Researcher: A lone histidine sits among the helices that form this site on our target, a DUF5082 domain-containing protein from the Terrabacteria group.

The target sequence is: MTTEKMTVHKALAELKIIDDRIISAINGGTYCVANKHSNEKIKGVSVDEYKGVIQGYYDKATDLIRRRNAIKRAVVLSNSTTKVSINGEEYTRAEAIEMKNHGVEFDERMLEMLNKQYNKAQAEILKQNGDDLEKRAEQYVIGIYGSKEGKTNTDDFEKTKKDFMTANAFELVDPIKILDKINALEDKIASFKAEVDAALSVSNAITEIEISY

The starting design, a 93-residue minibinder, is: SNENEPLTPEDEEALARLYDALQVIIKALRKLKKALNKEQADLTAAPKMDADAVRAASAKVQLVNGIIKELEPLNSKVFNRSQGLDDDGGIYQ

In silico complex, binder last:
Amino acid sequence: MTTEKMTVHKALAELKIIDDRIISAINGGTYCVANKHSNEKIKGVSVDEYKGVIQGYYDKATDLIRRRNAIKRAVVLSNSTTKVSINGEEYTRAEAIEMKNHGVEFDERMLEMLNKQYNKAQAEILKQNGDDLEKRAEQYVIGIYGSKEGKTNTDDFEKTKKDFMTANAFELVDPIKILDKINALEDKIASFKAEVDAALSVSNAITEIEISY
Amino acid sequence: SNENEPLTPEDEEALARLYDALQVIIKALRKLKKALNKEQADLTAAPKMDADAVRAASAKVQLVNGIIKELEPLNSKVFNRSQGLDDDGGIYQ
């Protein structure tokens, strides 16, 4: 029985490649053959020597499988027991992984909705105030006074137009100060993700696991 | 490509430096986006709206936001690679 220590970081790197090594070892091996009793050789070597070749293939493949499973189990155990600190609170590494994947999911959904509604409201205000408002104001004033060129009171015309535009302009109804909320939520999400990533990075680099065999 | 091979310590350090550089860039772009959003909001709220100015401010916000949306996944991928993780951040795959 042999024990080996490695960092979680190194263990994860090995797990990334070992499955392909296992498949290659399995597919490349010979594990039994049929041979006539009177034949003293198989593929150019004695039968006893060829038995050793077969045993070597079997041992190679099964050793890799055993190693992969030992590493995987040690990492899973380490995830469930090793603590990391995030915003001054302790979590297991397994909890931090969950937080990395789902810890701000509802904050992200809220941010998406805030952006959607803000953009919609801004587009409406642009359309109403930027494209249409002055045209409507001129039509209204012409309906009251006639054309500006038709000897109408020019001062009254311009004052009435300005008053119309002021009264009929669209505005944002925004009791929550939505842009401030969008900015704060973006900052919260980015900071949280960076802090979780940093905590996991440090933990993976300094935490050792021990495997047997 | 050998995307699944373990990185050397030197490669991991280079990726960590790239992650840090991308974080600085993304933070600067977010700060710029906040200022551009403020500019757009102020122009939209003006008593007599300059529609062309509002459209220009909106286009700037969209450009900066588009750049951020491209860089954020790249930065996550760089981080995961520097840590020996897959692209989804799987720690036990």

Modeller: Every structure and binding effect discussed here is inferred by computation, not measured.

Researcher: The first round is Met49→Glu, in the loop between the binder's helices. Does it reduce affinity for the target?

Modeller: Yes, predicted affinity drops sharply, so Met49 stays. The methionine nestles against the target's Ile125, Leu126, Asn129 and Gly130. With glutamate, the binder cannot be placed reliably, so the new contacts are unknown. A charge probably suits this partly greasy patch poorly.

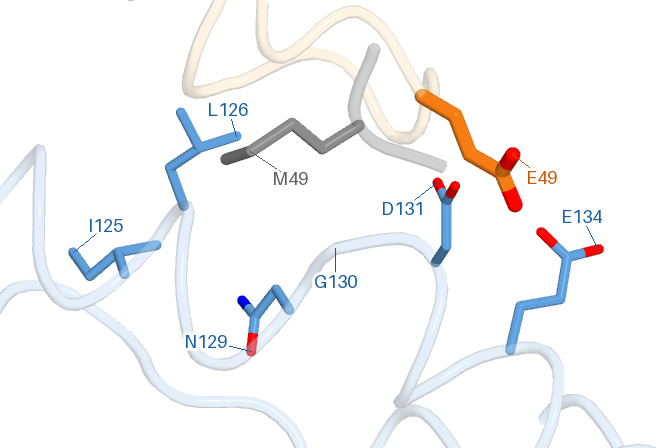
Met49→Glu, with the old side chain gray, the new one orange, and target residues including Ile125, Leu126, Asn129 and Gly130 blue. In every panel, a dashed line is a polar contact in that particular model; a bond that most other predictions lack is treated as absent in the text.

Researcher: Should I prioritize Thr44→Val, in the first helix, with Lys48→Gly in the following loop?

Modeller: No particular reason; predicted binding is about the same, and neither is kept. Valine preserves threonine's packing against the target's Gln122 and Ile125 but loses its hydrogen bond to Gln122. Glycine gives up lysine's salt bridge to target Glu134. Both polar links appear dispensable.

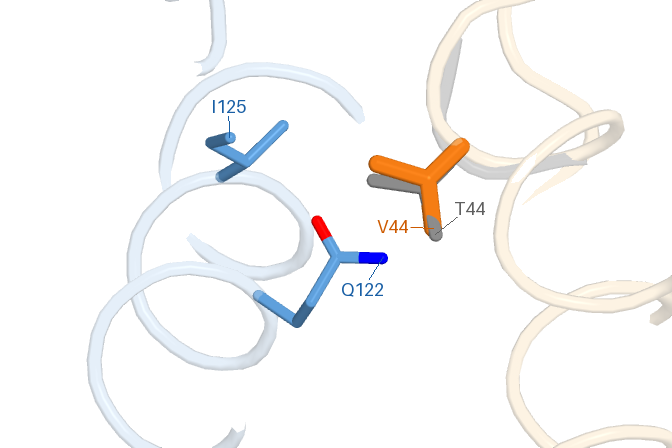
Thr44→Val beside target Gln122 and Ile125.

Researcher: Any binding penalty from Ile26→Leu in the first helix plus Ser76→Asp in the second?

Modeller: None; it's a predicted bonus, and this becomes the best design so far. Neither original residue touches the target steadily, nor does the leucine, while the aspartate just grazes the oppositely charged target Lys100. Elsewhere, binder Tyr19 gains packing and a hydrogen bond with target Asp197, and binder Phe79 leaves target Ser201. The binder may settle differently, but neither edit can be credited alone.

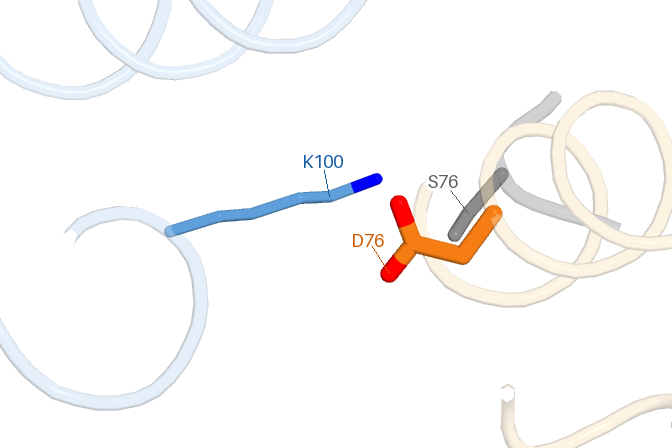
Ser76→Asp beside target Lys100.

Researcher: How would Tyr19→Arg in the first helix, with Asp86→Glu in the C-terminal tail, change the interaction?

Modeller: They are expected to weaken it greatly, so both are dropped. Tyrosine's packing and hydrogen bond with target Asp197 vanish, and arginine only brushes target Ser201. Binder position 86 goes from no stable contact to skimming target Lys16. Losing the tyrosine is the likelier cause, and a positive charge brings no salt bridge to replace it.

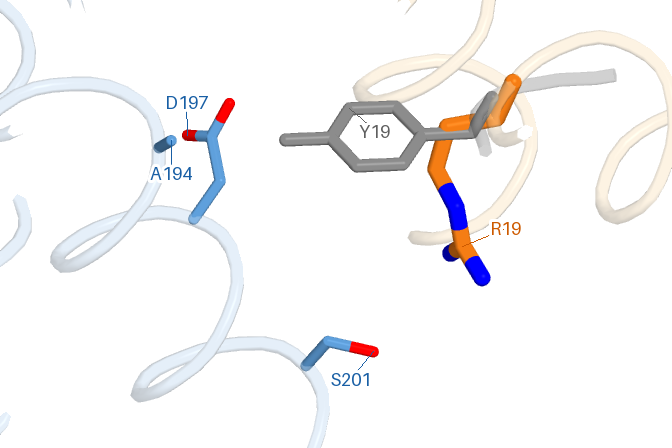
Tyr19→Arg with target Ala194, Asp197 and Ser201.

Researcher: After Glu12→Met and Arg30→Ala, both in the first helix, how well does the binder bind?

Modeller: Far less well, by prediction, and neither carries forward. Glutamate hydrogen-bonds to and rests against that histidine, the target's His9. Methionine lies against His9 and target Ala13 without the bond. Alanine loses arginine's packing along target Glu186 and Ala190. Either loss could matter.

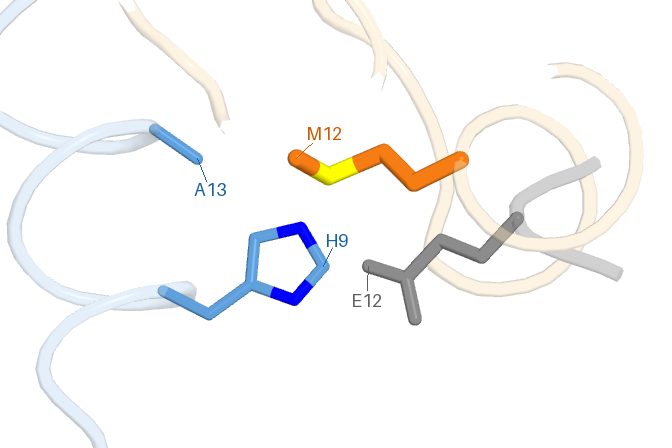
Glu12→Met beside target His9 and Ala13.

Researcher: Do Glu5→Ser, in the N-terminal loop, and Arg55→Pro, in the second helix, reduce affinity?

Modeller: Yes, modelled affinity decreases, so both are set aside. Glutamate's salt bridge to target Arg21 gives way to serine's faint contact with target Ile17. Arginine's bridge to target Asp131 goes too, with proline leaning on target Leu126 instead. Proline also lacks a backbone NH and may unsettle the helix.

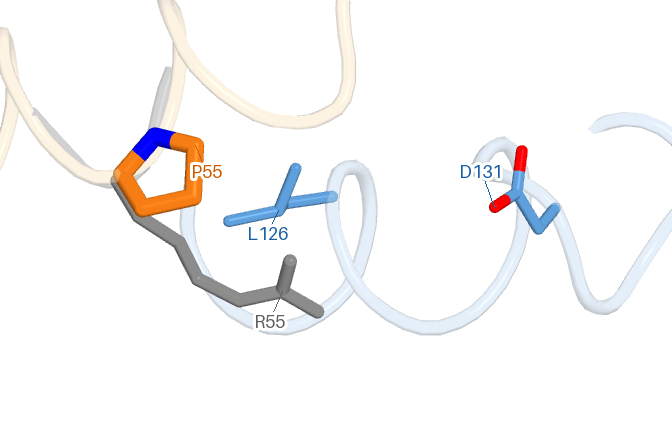
Arg55→Pro with target Leu126 and Asp131.

Researcher: Should I prioritize Phe79→Ala, in the second helix, when choosing binders to make?

Modeller: No, keep the phenylalanine; computed binding falls steeply. Its ring rests on target Asp197, whereas alanine scarcely reaches that residue or target Lys100. Binder Tyr19 also loses hold of Asp197, and binder Gln83 loses its hydrogen bond to target Ser201. The ring seems to support the contacts around it.

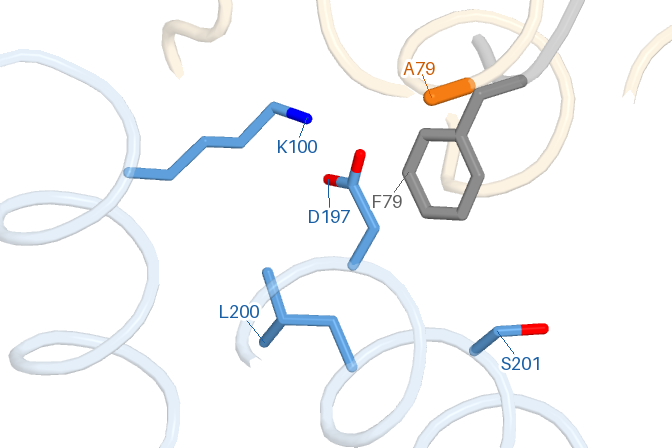
Phe79→Ala among target Lys100, Asp197, Leu200 and Ser201.

Researcher: Any penalty from Arg30→Val and Arg55→Tyr, one in each helix?

Modeller: Yes, a large predicted penalty, so both arginines remain. Valine retains contact with target Glu186 but no longer reaches Ala190. Tyrosine trades the salt bridge with target Asp131 for packing against Leu126. Long, positive side chains plausibly suit these acidic surroundings, though neither arginine has been changed alone.

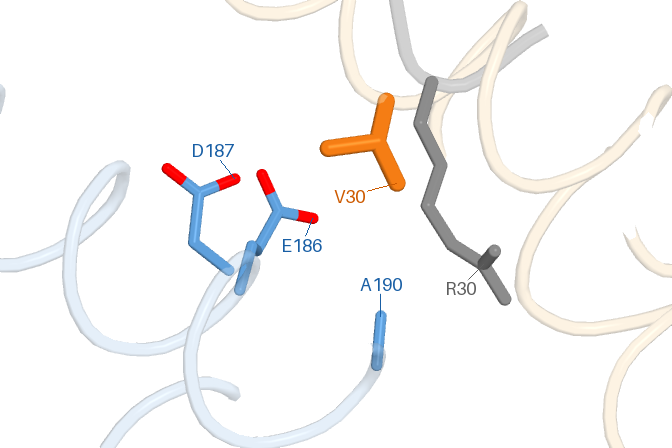
Arg30→Val with target Glu186, Asp187 and Ala190.

Researcher: How would Lys33→Leu, in the first helix, change the interaction?

Modeller: It is predicted to weaken it, and the lysine stays. Lysine forms a salt bridge with target Glu186, which the shorter, uncharged leucine hardly meets. As the only edit in this round, it points to that charge pair being useful.

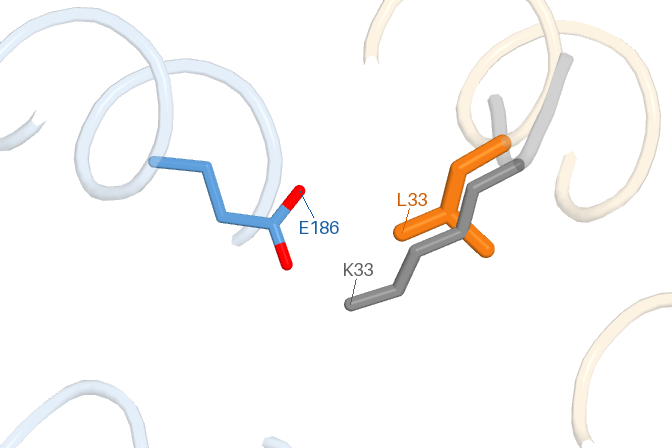
Lys33→Leu beside target Glu186.

Researcher: How well does it bind after Glu12→Asn and Gln23→Ile, both in the first helix?

Modeller: Less well than the best design so far, the predictions suggest, so neither is adopted. The shorter asparagine keeps only a trace of glutamate's contact with target His9, without the hydrogen bond. Isoleucine loses glutamine's marginal contact with target Ala194. The loss at His9 looks more important, but it is not isolated.

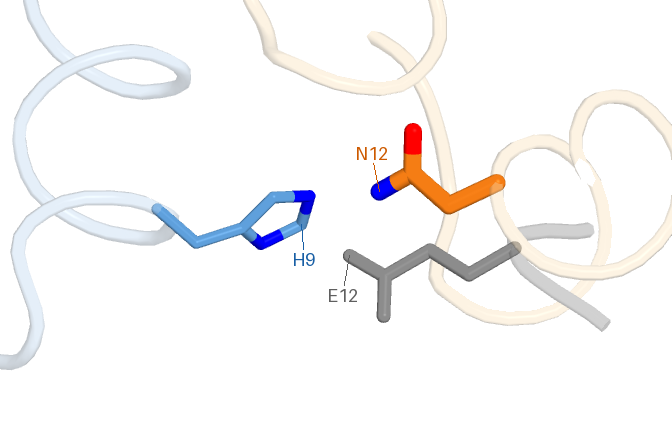
Glu12→Asn beside target His9.

Researcher: Does Leu85→Tyr, in the C-terminal tail, reduce affinity?

Modeller: No, predicted affinity increases, making this the best design so far. Leucine lies against target Leu12. Tyrosine keeps that contact, extends to target Ile97 and hydrogen-bonds to target Asn204, so a ring with a polar tip appears to suit this mixed surface. The binder also gains a salt bridge from Asp76 to target Lys100, packing from Phe79 to target Leu200, and a backbone hydrogen bond from Asp88 to target Asn101.

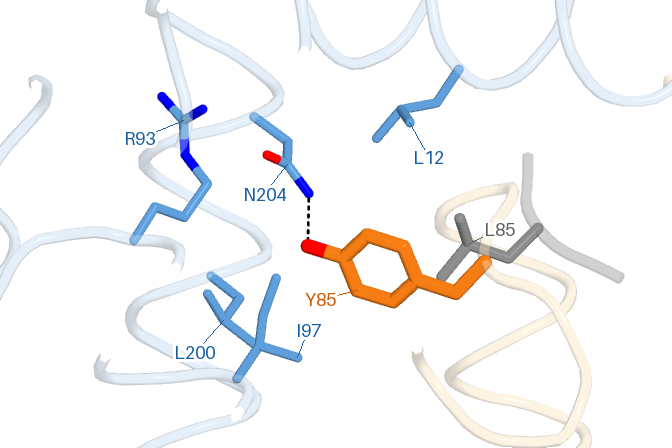
Leu85→Tyr among target Leu12, Arg93, Ile97, Leu200 and Asn204.

Researcher: Is Asn4→Tyr, in the N-terminal loop, worth prioritizing?

Modeller: Not particularly; computed binding is essentially unchanged, and Asn4 is retained. Asparagine rests against target Asp20 and tyrosine against target Lys16, apparently an even trade.

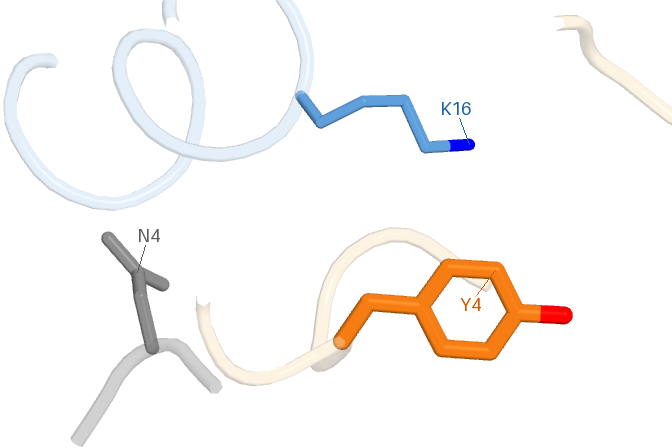
Asn4→Tyr beside target Lys16, with the old binder laid onto the new pose.

Researcher: Any penalty from Ala51→Thr, early in the second helix, with Gly90→Met in the tail?

Modeller: None predicted, and no bonus either, so neither is kept. Threonine maintains alanine's contact with target Gly130 and adds Leu126, while methionine loses glycine's slight touch on target Ile97. Other contacts come and go, and may cancel out.

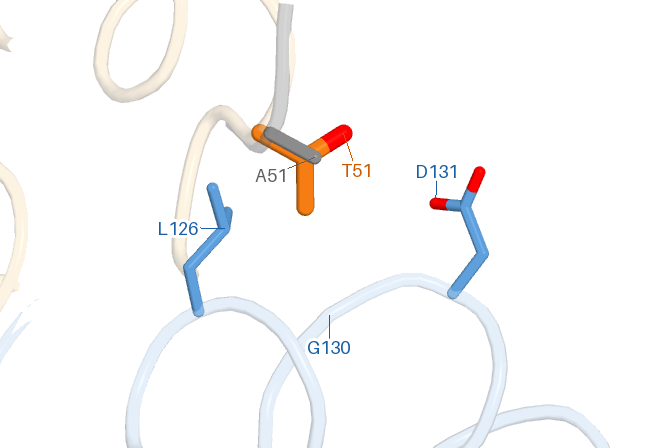
Ala51→Thr with target Leu126, Gly130 and Asp131.

Researcher: How would Phe79→His, in the second helix, change the interaction?

Modeller: It would weaken it severely in the predictions, so Phe79 stands. Phenylalanine presses against target Asp197 and Leu200. Histidine still rests on Asp197 and adds hydrogen bonds to its backbone and to target Lys100 and Ser201, but loses Leu200. The links from binder Asp76 to target Lys100 and binder Asp88 to target Asn101 also disappear. Taken with alanine, this suggests hydrophobic bulk matters more here than added hydrogen bonds.

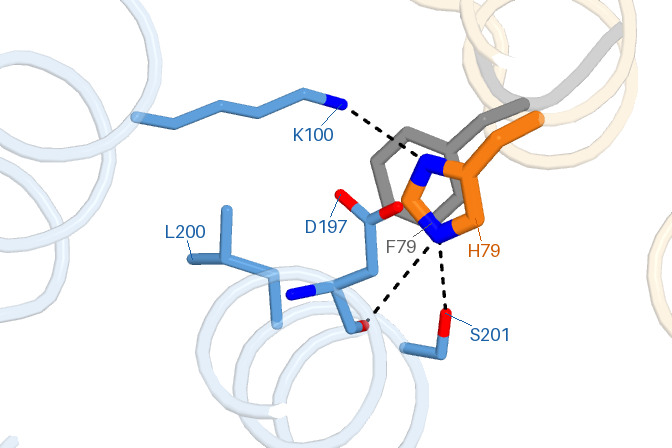
Phe79→His among target Lys100, Asp197, Leu200 and Ser201.

Researcher: After Ser82→Arg, late in the second helix, and Ile91→Gly in the tail, how well does it bind?

Modeller: It is expected to bind about as well as before, and neither edit is taken up. Serine grazes target His9, and arginine merely adds a brush with target Ser201. Glycine loses isoleucine's backbone hydrogen bond to target Asn79, at no evident net cost.

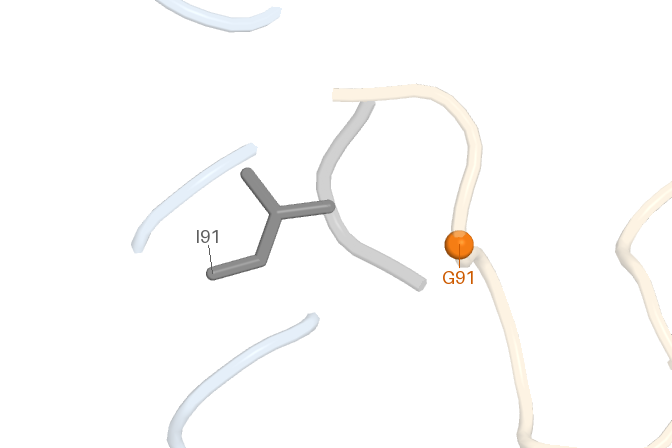
Ile91→Gly, with the old binder laid onto the new pose and no target residue close enough to draw.

Researcher: Which design is best overall?

Modeller: The one carrying Ile26→Leu, Ser76→Asp and Leu85→Tyr. It is predicted to bind far better than the starting design, with a confidently modelled interface.

Its sequence is: SNENEPLTPEDEEALARLYDALQVILKALRKLKKALNKEQADLTAAPKMDADAVRAASAKVQLVNGIIKELEPLNDKVFNRSQGYDDDGGIYQ

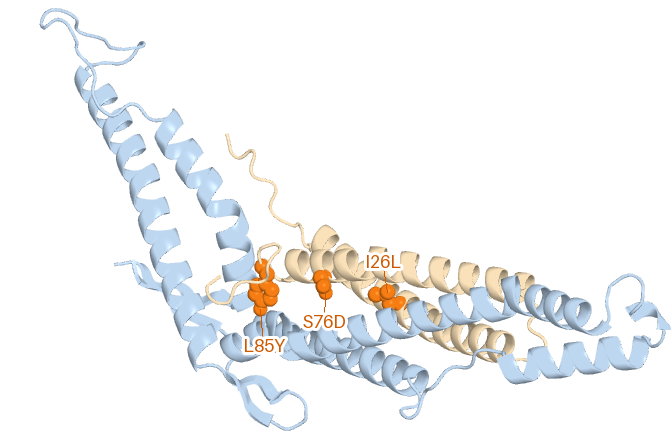
The whole final complex, target pale blue and binder pale orange, with side chains that differ from the start as orange spheres.

Researcher: What does this target want from a binder?

Modeller: Single edits give the clearest guidance. The predictions favor a flexible hydrophobic side chain, binder Met49, on the target's Ile125 and Leu126, and a nonpolar ring, binder Phe79, against target Asp197 and Leu200. They also favor binder Tyr85, which combines packing on target Leu12 and Ile97 with a hydrogen bond to Asn204, and a positive charge, binder Lys33, facing target Glu186.

Paired edits, less certainly, favor binder Glu12 bonding to target His9, binder Tyr19 on target Asp197, binder Arg30 and Arg55 beside acidic target residues, and binder Leu26 together with Asp76.

The predictions argue against a negative charge at binder position 49, a small or polar residue at 79, and removing the positive side chains at 30, 33 and 55. Binder positions 4, 44, 48, 51, 82, 90 and 91 appear to tolerate the edits tried, without gaining from them.